Fitting a nanobody to a spermidine acetyltransferase

A tryptophan sits on a strand of spermidine N(1)-acetyltransferase from Actinomycetes, offering a broad aromatic face in a site ringed with charged side chains. Our binder is a 118-residue nanobody aimed at that site. All structures and outcomes here are computed, so every verdict on binding is a prediction, not a measurement.

Target: MMHDRRSLAPAAELPLETKRLRLRLHDADDAGWLHELYSRPDVARYLLDEPWTEDVTRDKLAERLARTGLDEDRGALALVIEHEGVAIGDVALWLTDHEHRQGEIGWVLDPAHGGRGLATEAVRAVLTLGFEHYTLHRVTAQMDARNSASAALARRVGFRLEAHHVQDWFSKGEWTDTLIYALLASEYVGAGRSAGTSGPLG

Starting nanobody: QVQLVEYGGGSVQAGGYLRLSCVASGSISRIKLMGWYRQAPGKERELVASISSAGFTFYADSVKGRFTISRDNAKNTVYLQMNSLKPEDTAVYYCAASPNLLLAYKYWGQGTQVTVSS

Co-folded model of the target and the binder:
Amino acid sequence: MMHDRRSLAPAAELPLETKRLRLRLHDADDAGWLHELYSRPDVARYLLDEPWTEDVTRDKLAERLARTGLDEDRGALALVIEHEGVAIGDVALWLTDHEHRQGEIGWVLDPAHGGRGLATEAVRAVLTLGFEHYTLHRVTAQMDARNSASAALARRVGFRLEAHHVQDWFSKGEWTDTLIYALLASEYVGAGRSAGTSGPLG
Amino acid sequence: QVQLVEYGGGSVQAGGYLRLSCVASGSISRIKLMGWYRQAPGKERELVASISSAGFTFYADSVKGRFTISRDNAKNTVYLQMNSLKPEDTAVYYCAASPNLLLAYKYWGQGTQVTVSS
């Protein structure tokens, strides 16, 4: 009997809990906060996207409700970032090459919650899931080159800059540059091996 | 930068079948998700099916088991095989494409009419 990939990796245990965050699957009640967040020009400024309308929000939520893991025929995991019971953004991981275990990660955080390491904490938790549970070989992230906060986050979690595409994307009335970051399983440092491994942490 | 062109619409009797295709051209290397939407007269546009660059699919409940989305990377083409068609499937069908799974569909085709007679 032939088995597909589902027999090789058990379903991930969700929600993920971190020091300050709960990373949960989407539900139908997420439409309101998703629209509030993604419709704002300041949030969309450096996304590869226009600000969201209500119709766009409905359509994207329908897909996110189905993106519950990388196993079997799903191929994508979309999570809500909750801090102190409030949704403050989202993070997703999806397969780009199922046969060779490659994925891509993306995230959006409400700027009002920025500068506190929360997006970094969420991305690290999802990378742990991708490399340790799903045994991915490689994860990429891409962003507008002007998105310095996301670029700094990528570097902070161990991503290596692989490409800078000059004026390769037309968005919001202008030509923009794109950065591509990548992280290999061999380069990945797990949560227990973070910076400051020289002694007990306080 | 990305152009999407739909083919294969038409009229068919209930219980029949049609196959739609969407040919992508331009700066397509960054496209990670393609999908089919439909809009019936007097109704909101709805997502019907999508397929990622890795081949993973999503189907709306209303079409599961009847419609199949697939892709041919060599031809930069995505297909929607529509079987067991019902009058409720009558709509303009739009091809759409997105640079990743988090973001909205950025590129849209002009649409192709599908009409299913009872």

Numbering runs sequentially along each chain, with no antibody scheme. That tryptophan is the target's Trp94, and the binder's third antigen-binding loop, CDR3, lies against it. Each round mutates the parent sequence, the best design so far.

Will the target be bound less tightly after the CDR3 mutations L101K, L103H and K106M? Result: yes, far less tightly, by prediction. The parent's Leu101 rests on target Trp94 and Arg67, its Leu103 on Leu48 and Asp49, and its Lys106 on Trp169. The variant finds no reliable pose, so we cannot see which change matters.

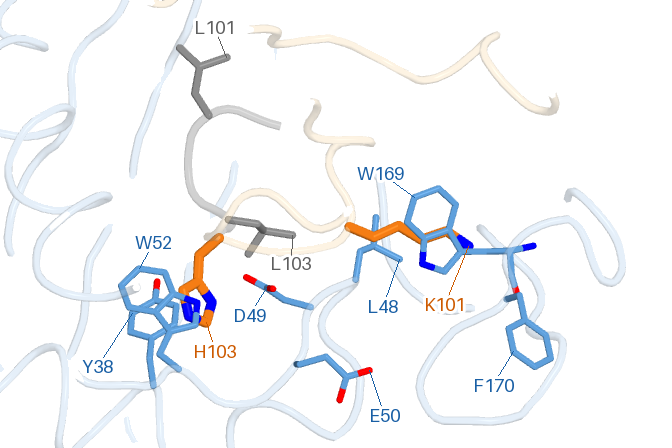
L103H and L101K laid onto the parent's pose near target Leu48, Asp49 and Trp52, with old side chains gray, new ones orange and target residues blue. Only one of the repeated predictions is pictured each time, with dashes for its possible hydrogen bonds; some don't hold up in repeat predictions, and the text doesn't count them.

Do F56H and F58V, in CDR2, undermine what the parent does well? Result: yes, predicted binding weakens. Binder His56 hydrogen-bonds to the target's Glu72 backbone but leaves Asp73 and His98. Val58 keeps target Ala66 while losing Ala62 and Glu63. Smaller side chains may cover this patch too thinly.

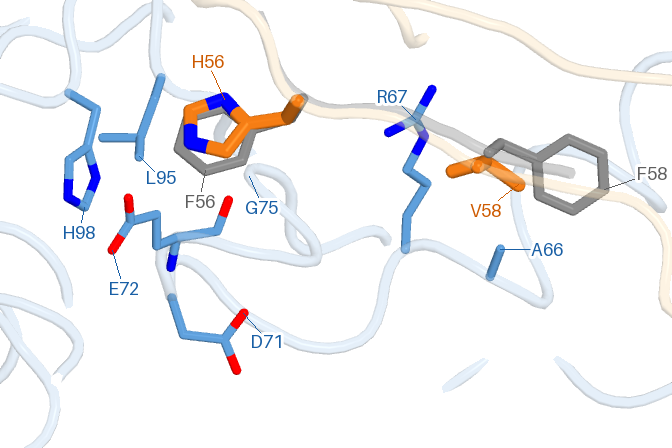
F56H and F58V beside target Ala66, Glu72, Leu95 and His98.

Would a variant with L102W and Y105R bind better or worse? Result: much worse, in the model. Binder Trp102 touches more of the pocket around target Ala92 and Trp94, but loses leucine's backbone hydrogen bond to Arg64. Arg105 abandons tyrosine's hydrogen bond to target Glu63, and binder Ser50 loses its own bond to that residue. An opposite charge does not guarantee a salt bridge.

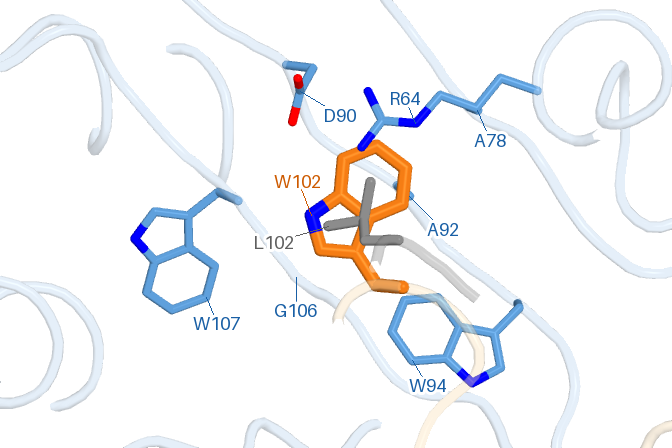
L102W among target Arg64, Ala92, Trp94 and Trp107.

Could L101R and L103G give the binder a tighter hold? Result: no, a far looser hold is predicted. No dependable pose emerges. One possible reason is that binder Arg101 puts positive charge beside target Lys60 and Arg67, though the leucine side chain at 103 disappears too.

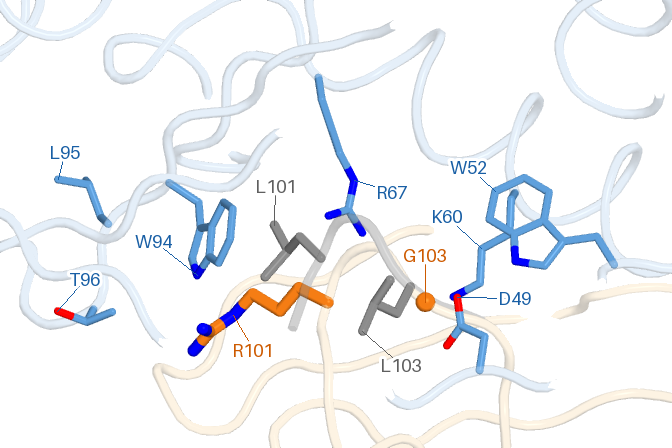
L101R and L103G near target Asp49, Lys60, Arg67 and Trp94.

Is a variant with A54N and K106R likely to gain or lose affinity? Result: a large loss is expected. In CDR2, Asn54 trades alanine's packing on target Leu95 for a hydrogen bond to its backbone. Binder Arg106 leaves target Trp169 and Phe170 for the Leu48 backbone and a salt bridge with Glu50. These exchanges do not readily explain such a drop.

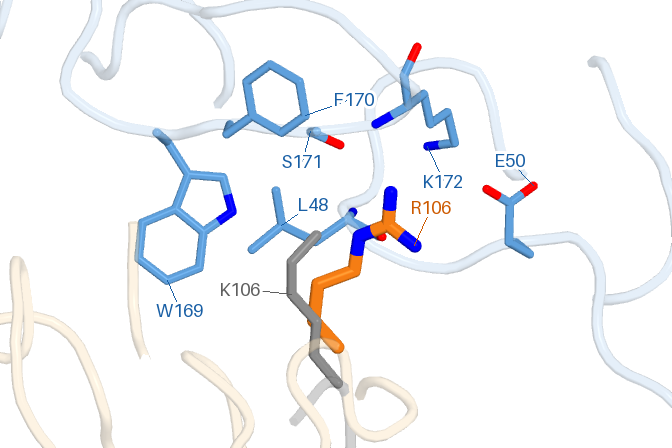
K106R with target Leu48, Glu50, Trp169 and Phe170.

Will the target be held less tightly after L101T, L102I and Y105S? Result: yes, predicted binding falls sharply. The model cannot place this variant with confidence. Both binder leucines on target Trp94 become residues branched near the backbone, and serine is probably too short to reach Glu63 as tyrosine does.

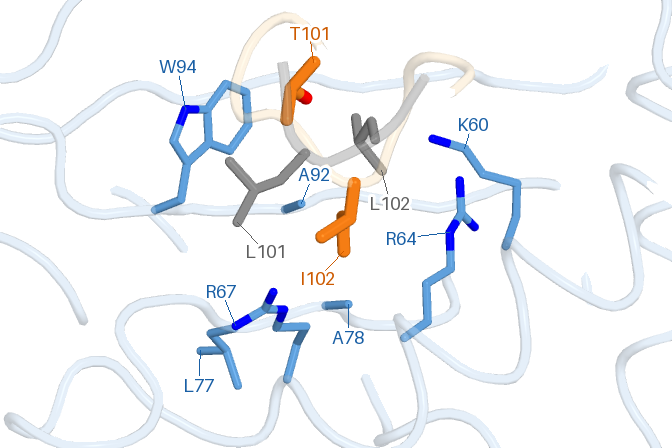
L102I and L101T near target Arg64, Arg67, Ala92 and Trp94.

Do F56Y, F58V and L103M undercut the parent's grip? Result: no, the variant keeps pace in the prediction, and the parent stays. Binder Tyr56 keeps phenylalanine's partners, and Met103 shifts from target Leu48 to Leu47 while retaining its backbone bond to Lys60. Val58 again touches only target Ala66, hinting that histidine was the costlier change in the second round.

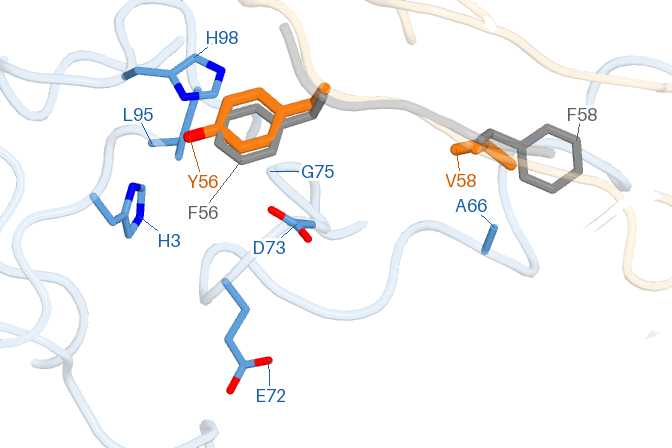
F56Y and F58V beside target Ala66, Asp73, Leu95 and His98.

Would a variant with L33T, L101H and L103Q bind the target better or worse than the parent? Result: far worse, as modelled. Position 33, in CDR1, only grazes the target either way, and binder Gln103 makes the contacts methionine did. His101 still lies on target Trp94 and Arg67 but loses the backbone bond to Lys60, making it a plausible suspect.

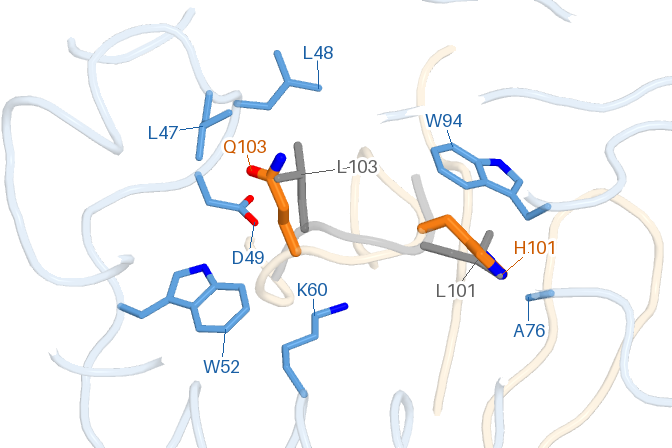
L103Q and L101H with target Leu47, Asp49, Lys60 and Trp94.

Could S50H, A104I and Y105F tighten the hold? Result: no, the computed hold is much looser. There is no trustworthy pose to inspect. The mutations remove both binder hydroxyls that bond to target Glu63, and isoleucine may crowd target Trp52 where alanine fits.

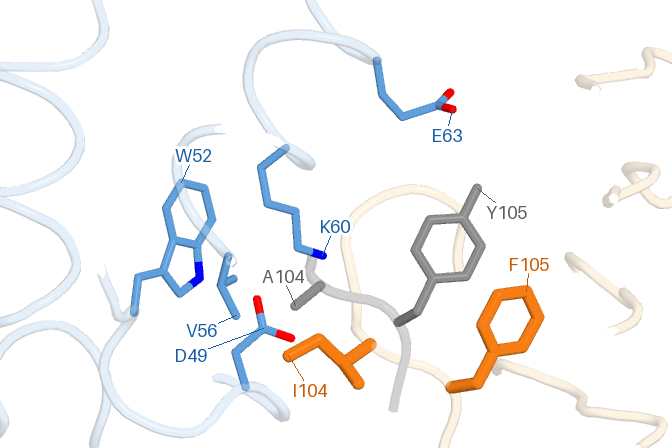
A104I and Y105F near target Asp49, Trp52 and Glu63.

Is affinity likely to rise or fall with L33G, T57V and L103W? Result: it is expected to fall. Binder positions 33 and 57 lose their faint contacts. Trp103 reaches target Tyr38, Gly106 and Val108, but binder Leu101 slips off Arg67 and Lys106 off Trp169. The large ring may displace its neighbors.

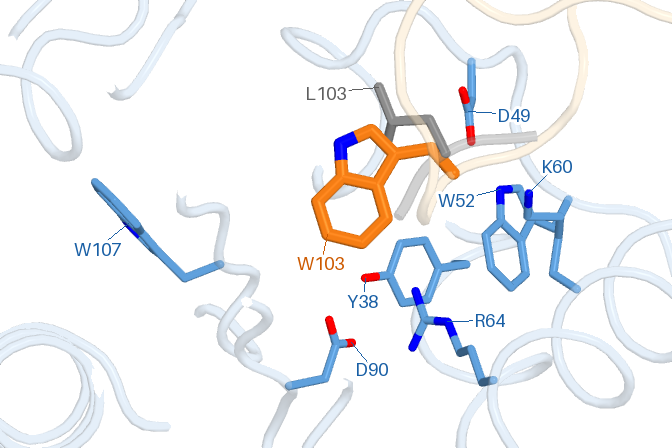
L103W among target Tyr38, Asp49, Trp52 and Lys60.

Will the target be bound less tightly after K32R and P99L? Result: no, more tightly by prediction, and this becomes the parent sequence. In CDR1, Arg32 forms a salt bridge with target Glu104, which lysine only brushed. Leu99 keeps proline's partners, target Leu48 and Trp169. Binder Gln1 and Val2 settle onto Trp169, while Lys106 moves to target Leu48 and Glu50. Arginine's reach and a less constrained CDR3 could both contribute.

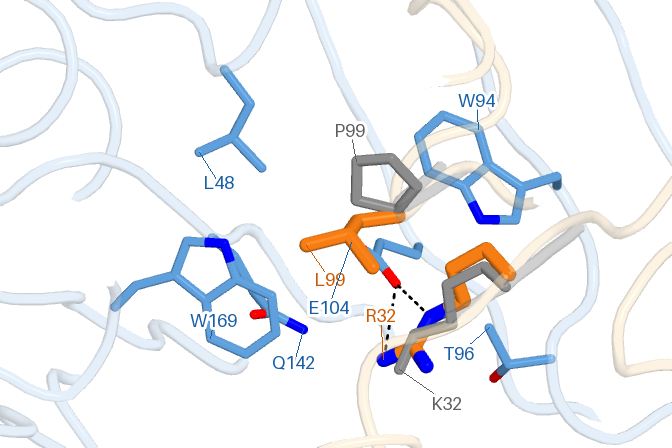
P99L and K32R with target Leu48, Glu104 and Trp169.

Do L33A, L103G and K106Q undermine the new parent? Result: no, predicted binding is about level, and the parent stays. Binder Ala33 makes no steady contact, and Gln106 swaps the salt bridge with target Glu50 for a hydrogen bond to Asp49. Gly103 loses leucine's packing but keeps the backbone bond to target Lys60. That tolerance points toward Arg101 as the trouble in the fourth round.

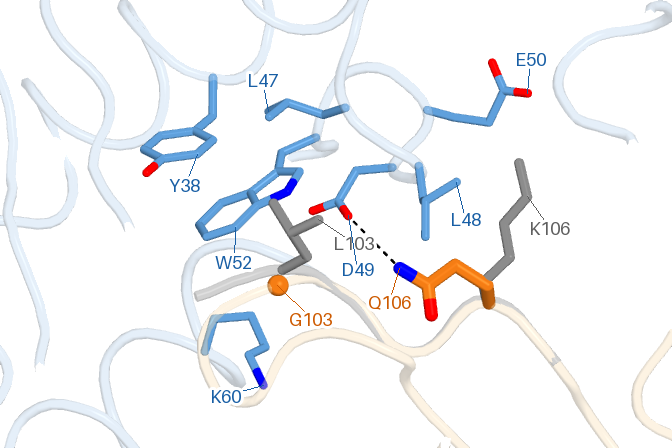
L103G and K106Q near target Asp49, Glu50 and Lys60.

Would the F58N and Y107F variant bind better or worse? Result: worse, according to the model. Binder Asn58 only skims the helix where phenylalanine covered target Ala62 and Glu63. Phe107 still rests on target Trp169 but lacks the hydroxyl that hydrogen-bonds to it in this parent. Either loss could matter.

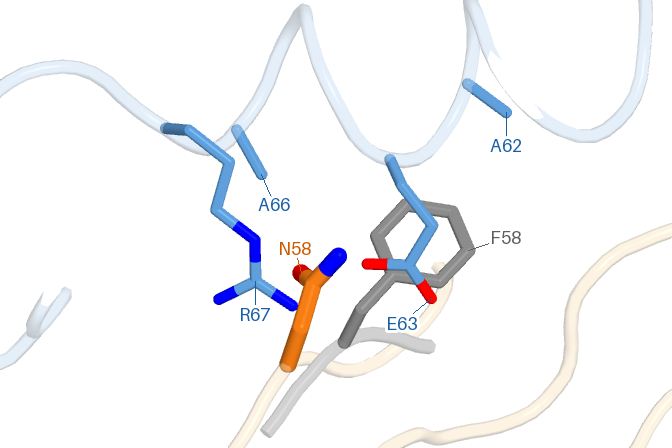
F58N beside target Ala62, Glu63, Ala66 and Arg67.

Could R30T and S53N give a firmer hold? Result: no, a looser one is predicted. Binder Thr30 still touches target Trp169 but gives up arginine's salt bridge with Asp168 and hydrogen bond to Thr178. Position 53 remains marginal near target Thr96, so the lost arginine is the likelier cause.

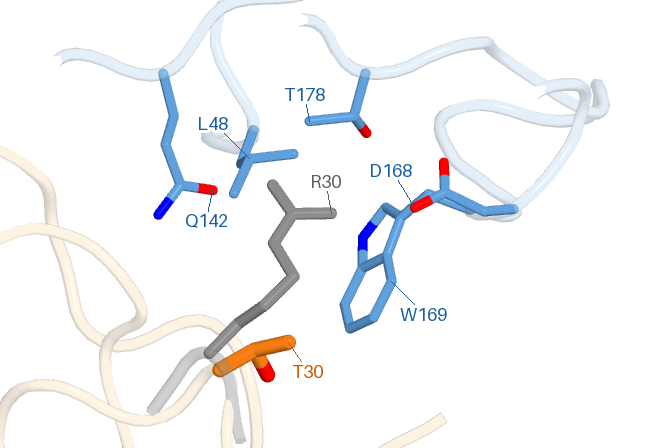
R30T with target Asp168, Trp169 and Thr178.

Is a variant with M34T, N100S and L103G likely to gain or lose affinity? Result: a gain is expected, and it becomes the parent sequence. Binder position 34 makes no steady contact before or after, Ser100 eases away from target Trp94, and Gly103 keeps only its backbone bond to Lys60. Binder Phe56 and Leu101 now reach target Ala76, although Phe56 leaves Asp73, Leu95 and His98. Smaller residues may let the loops reseat, but the contacts do not settle the cause.

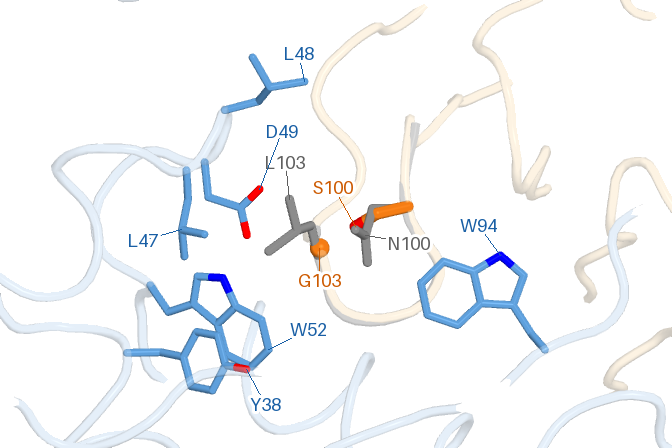
L103G and N100S near target Leu47, Asp49 and Trp94.

Will binding be less tight after R30Y, R32L and L101V? Result: yes, far less tight in the prediction. No convincing pose remains. The binder loses the arginines that pair with target Asp168 and Glu104, and valine shortens the side chain lying on Trp94.

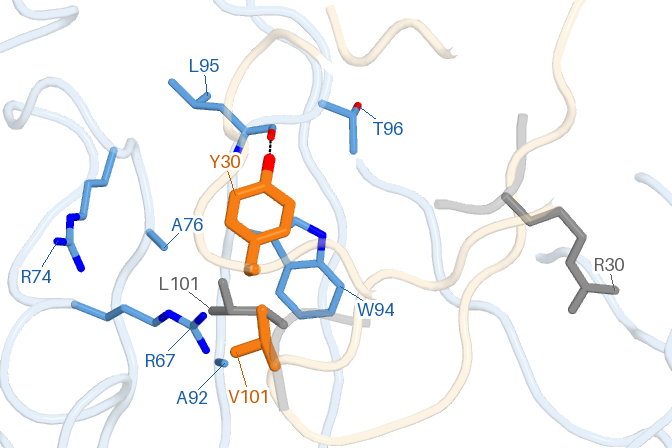
L101V and R30Y, shown with target Arg67, Ala76 and Trp94.

Do R30T, S50V and Y107F undermine the parent's strengths? Result: yes, predicted binding drops steeply. Binder Thr30 again loses target Asp168 and Thr178, Val50 cannot hydrogen-bond to Glu63, and Phe107 loses its bond to Trp169. Shedding these polar links together probably compounds the cost.

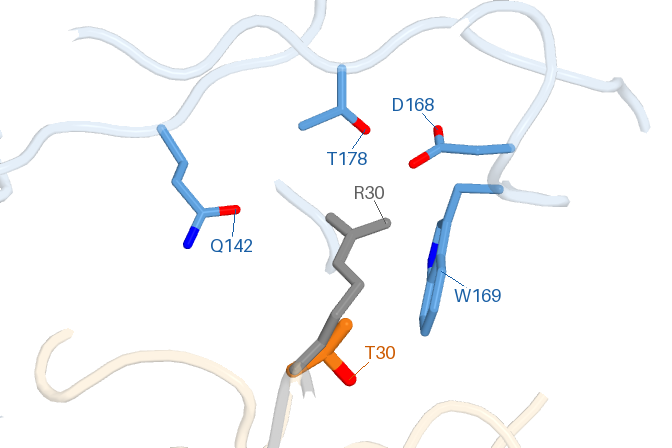
R30T near target Gln142, Asp168, Trp169 and Thr178.

Would the R32K and L102I variant bind better or worse than the parent? Result: worse, as computed. Binder Lys32 keeps the salt bridge with target Glu104. Ile102 keeps the backbone bond to target Arg64 but trades Trp107 for Trp94, while binder Phe56 and Leu101 lose Ala76. A subtle change in fit may be responsible.

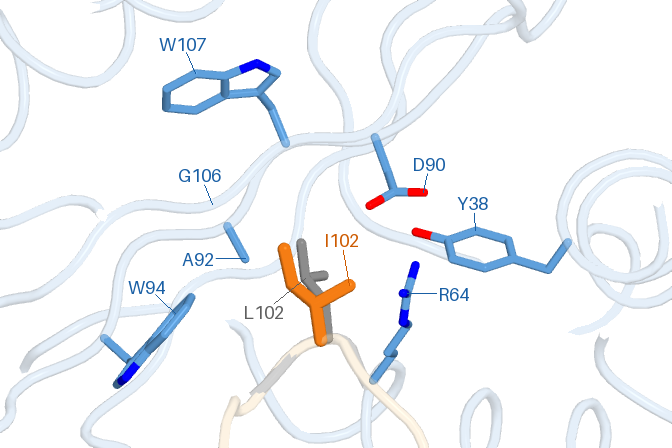
L102I among target Arg64, Ala92, Trp94 and Trp107.

The best design carries K32R, M34T, P99L, N100S and L103G. It is predicted to bind far better than the start, with a confidently modelled interface.

Final nanobody: QVQLVEYGGGSVQAGGYLRLSCVASGSISRIRLTGWYRQAPGKERELVASISSAGFTFYADSVKGRFTISRDNAKNTVYLQMNSLKPEDTAVYYCAASLSLLGAYKYWGQGTQVTVSS

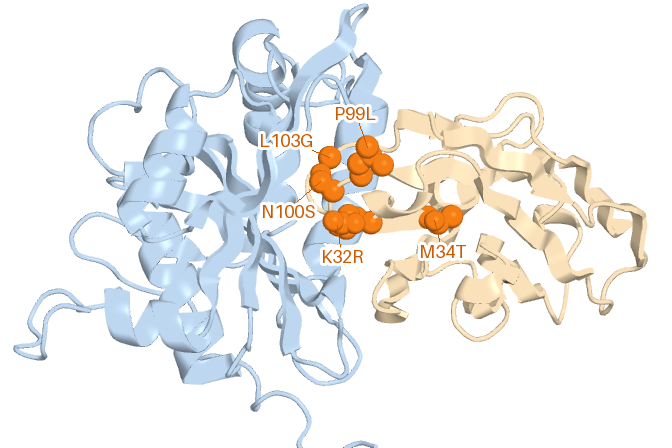
The final complex, with the target pale blue, the binder pale orange and side chains that differ from the start as orange spheres.

What does this target want? Mutations always came in groups, so single positions are judged by inference. The predictions favor leucines at binder positions 101 and 102, lying on target Trp94 and the pocket by Ala92, with backbone bonds to Lys60 and Arg64. Every variant replacing either fares worse, especially at 101. Position 103 seems to need mainly its backbone, and glycine serves.

Around this core, the models favor binder arginines at 30 and 32 for target Asp168 and Glu104, and the hydroxyls of binder Ser50 and Tyr105 for target Glu63. Binder Leu99 and Tyr107 suit target Trp169. Phenylalanine or tyrosine works at binder position 56, and phenylalanine is the safest choice at 58. The predictions argue against charged or polar residues at 101, tryptophan at 102 or 103, and removing the side chains that bond to the target's acidic rim.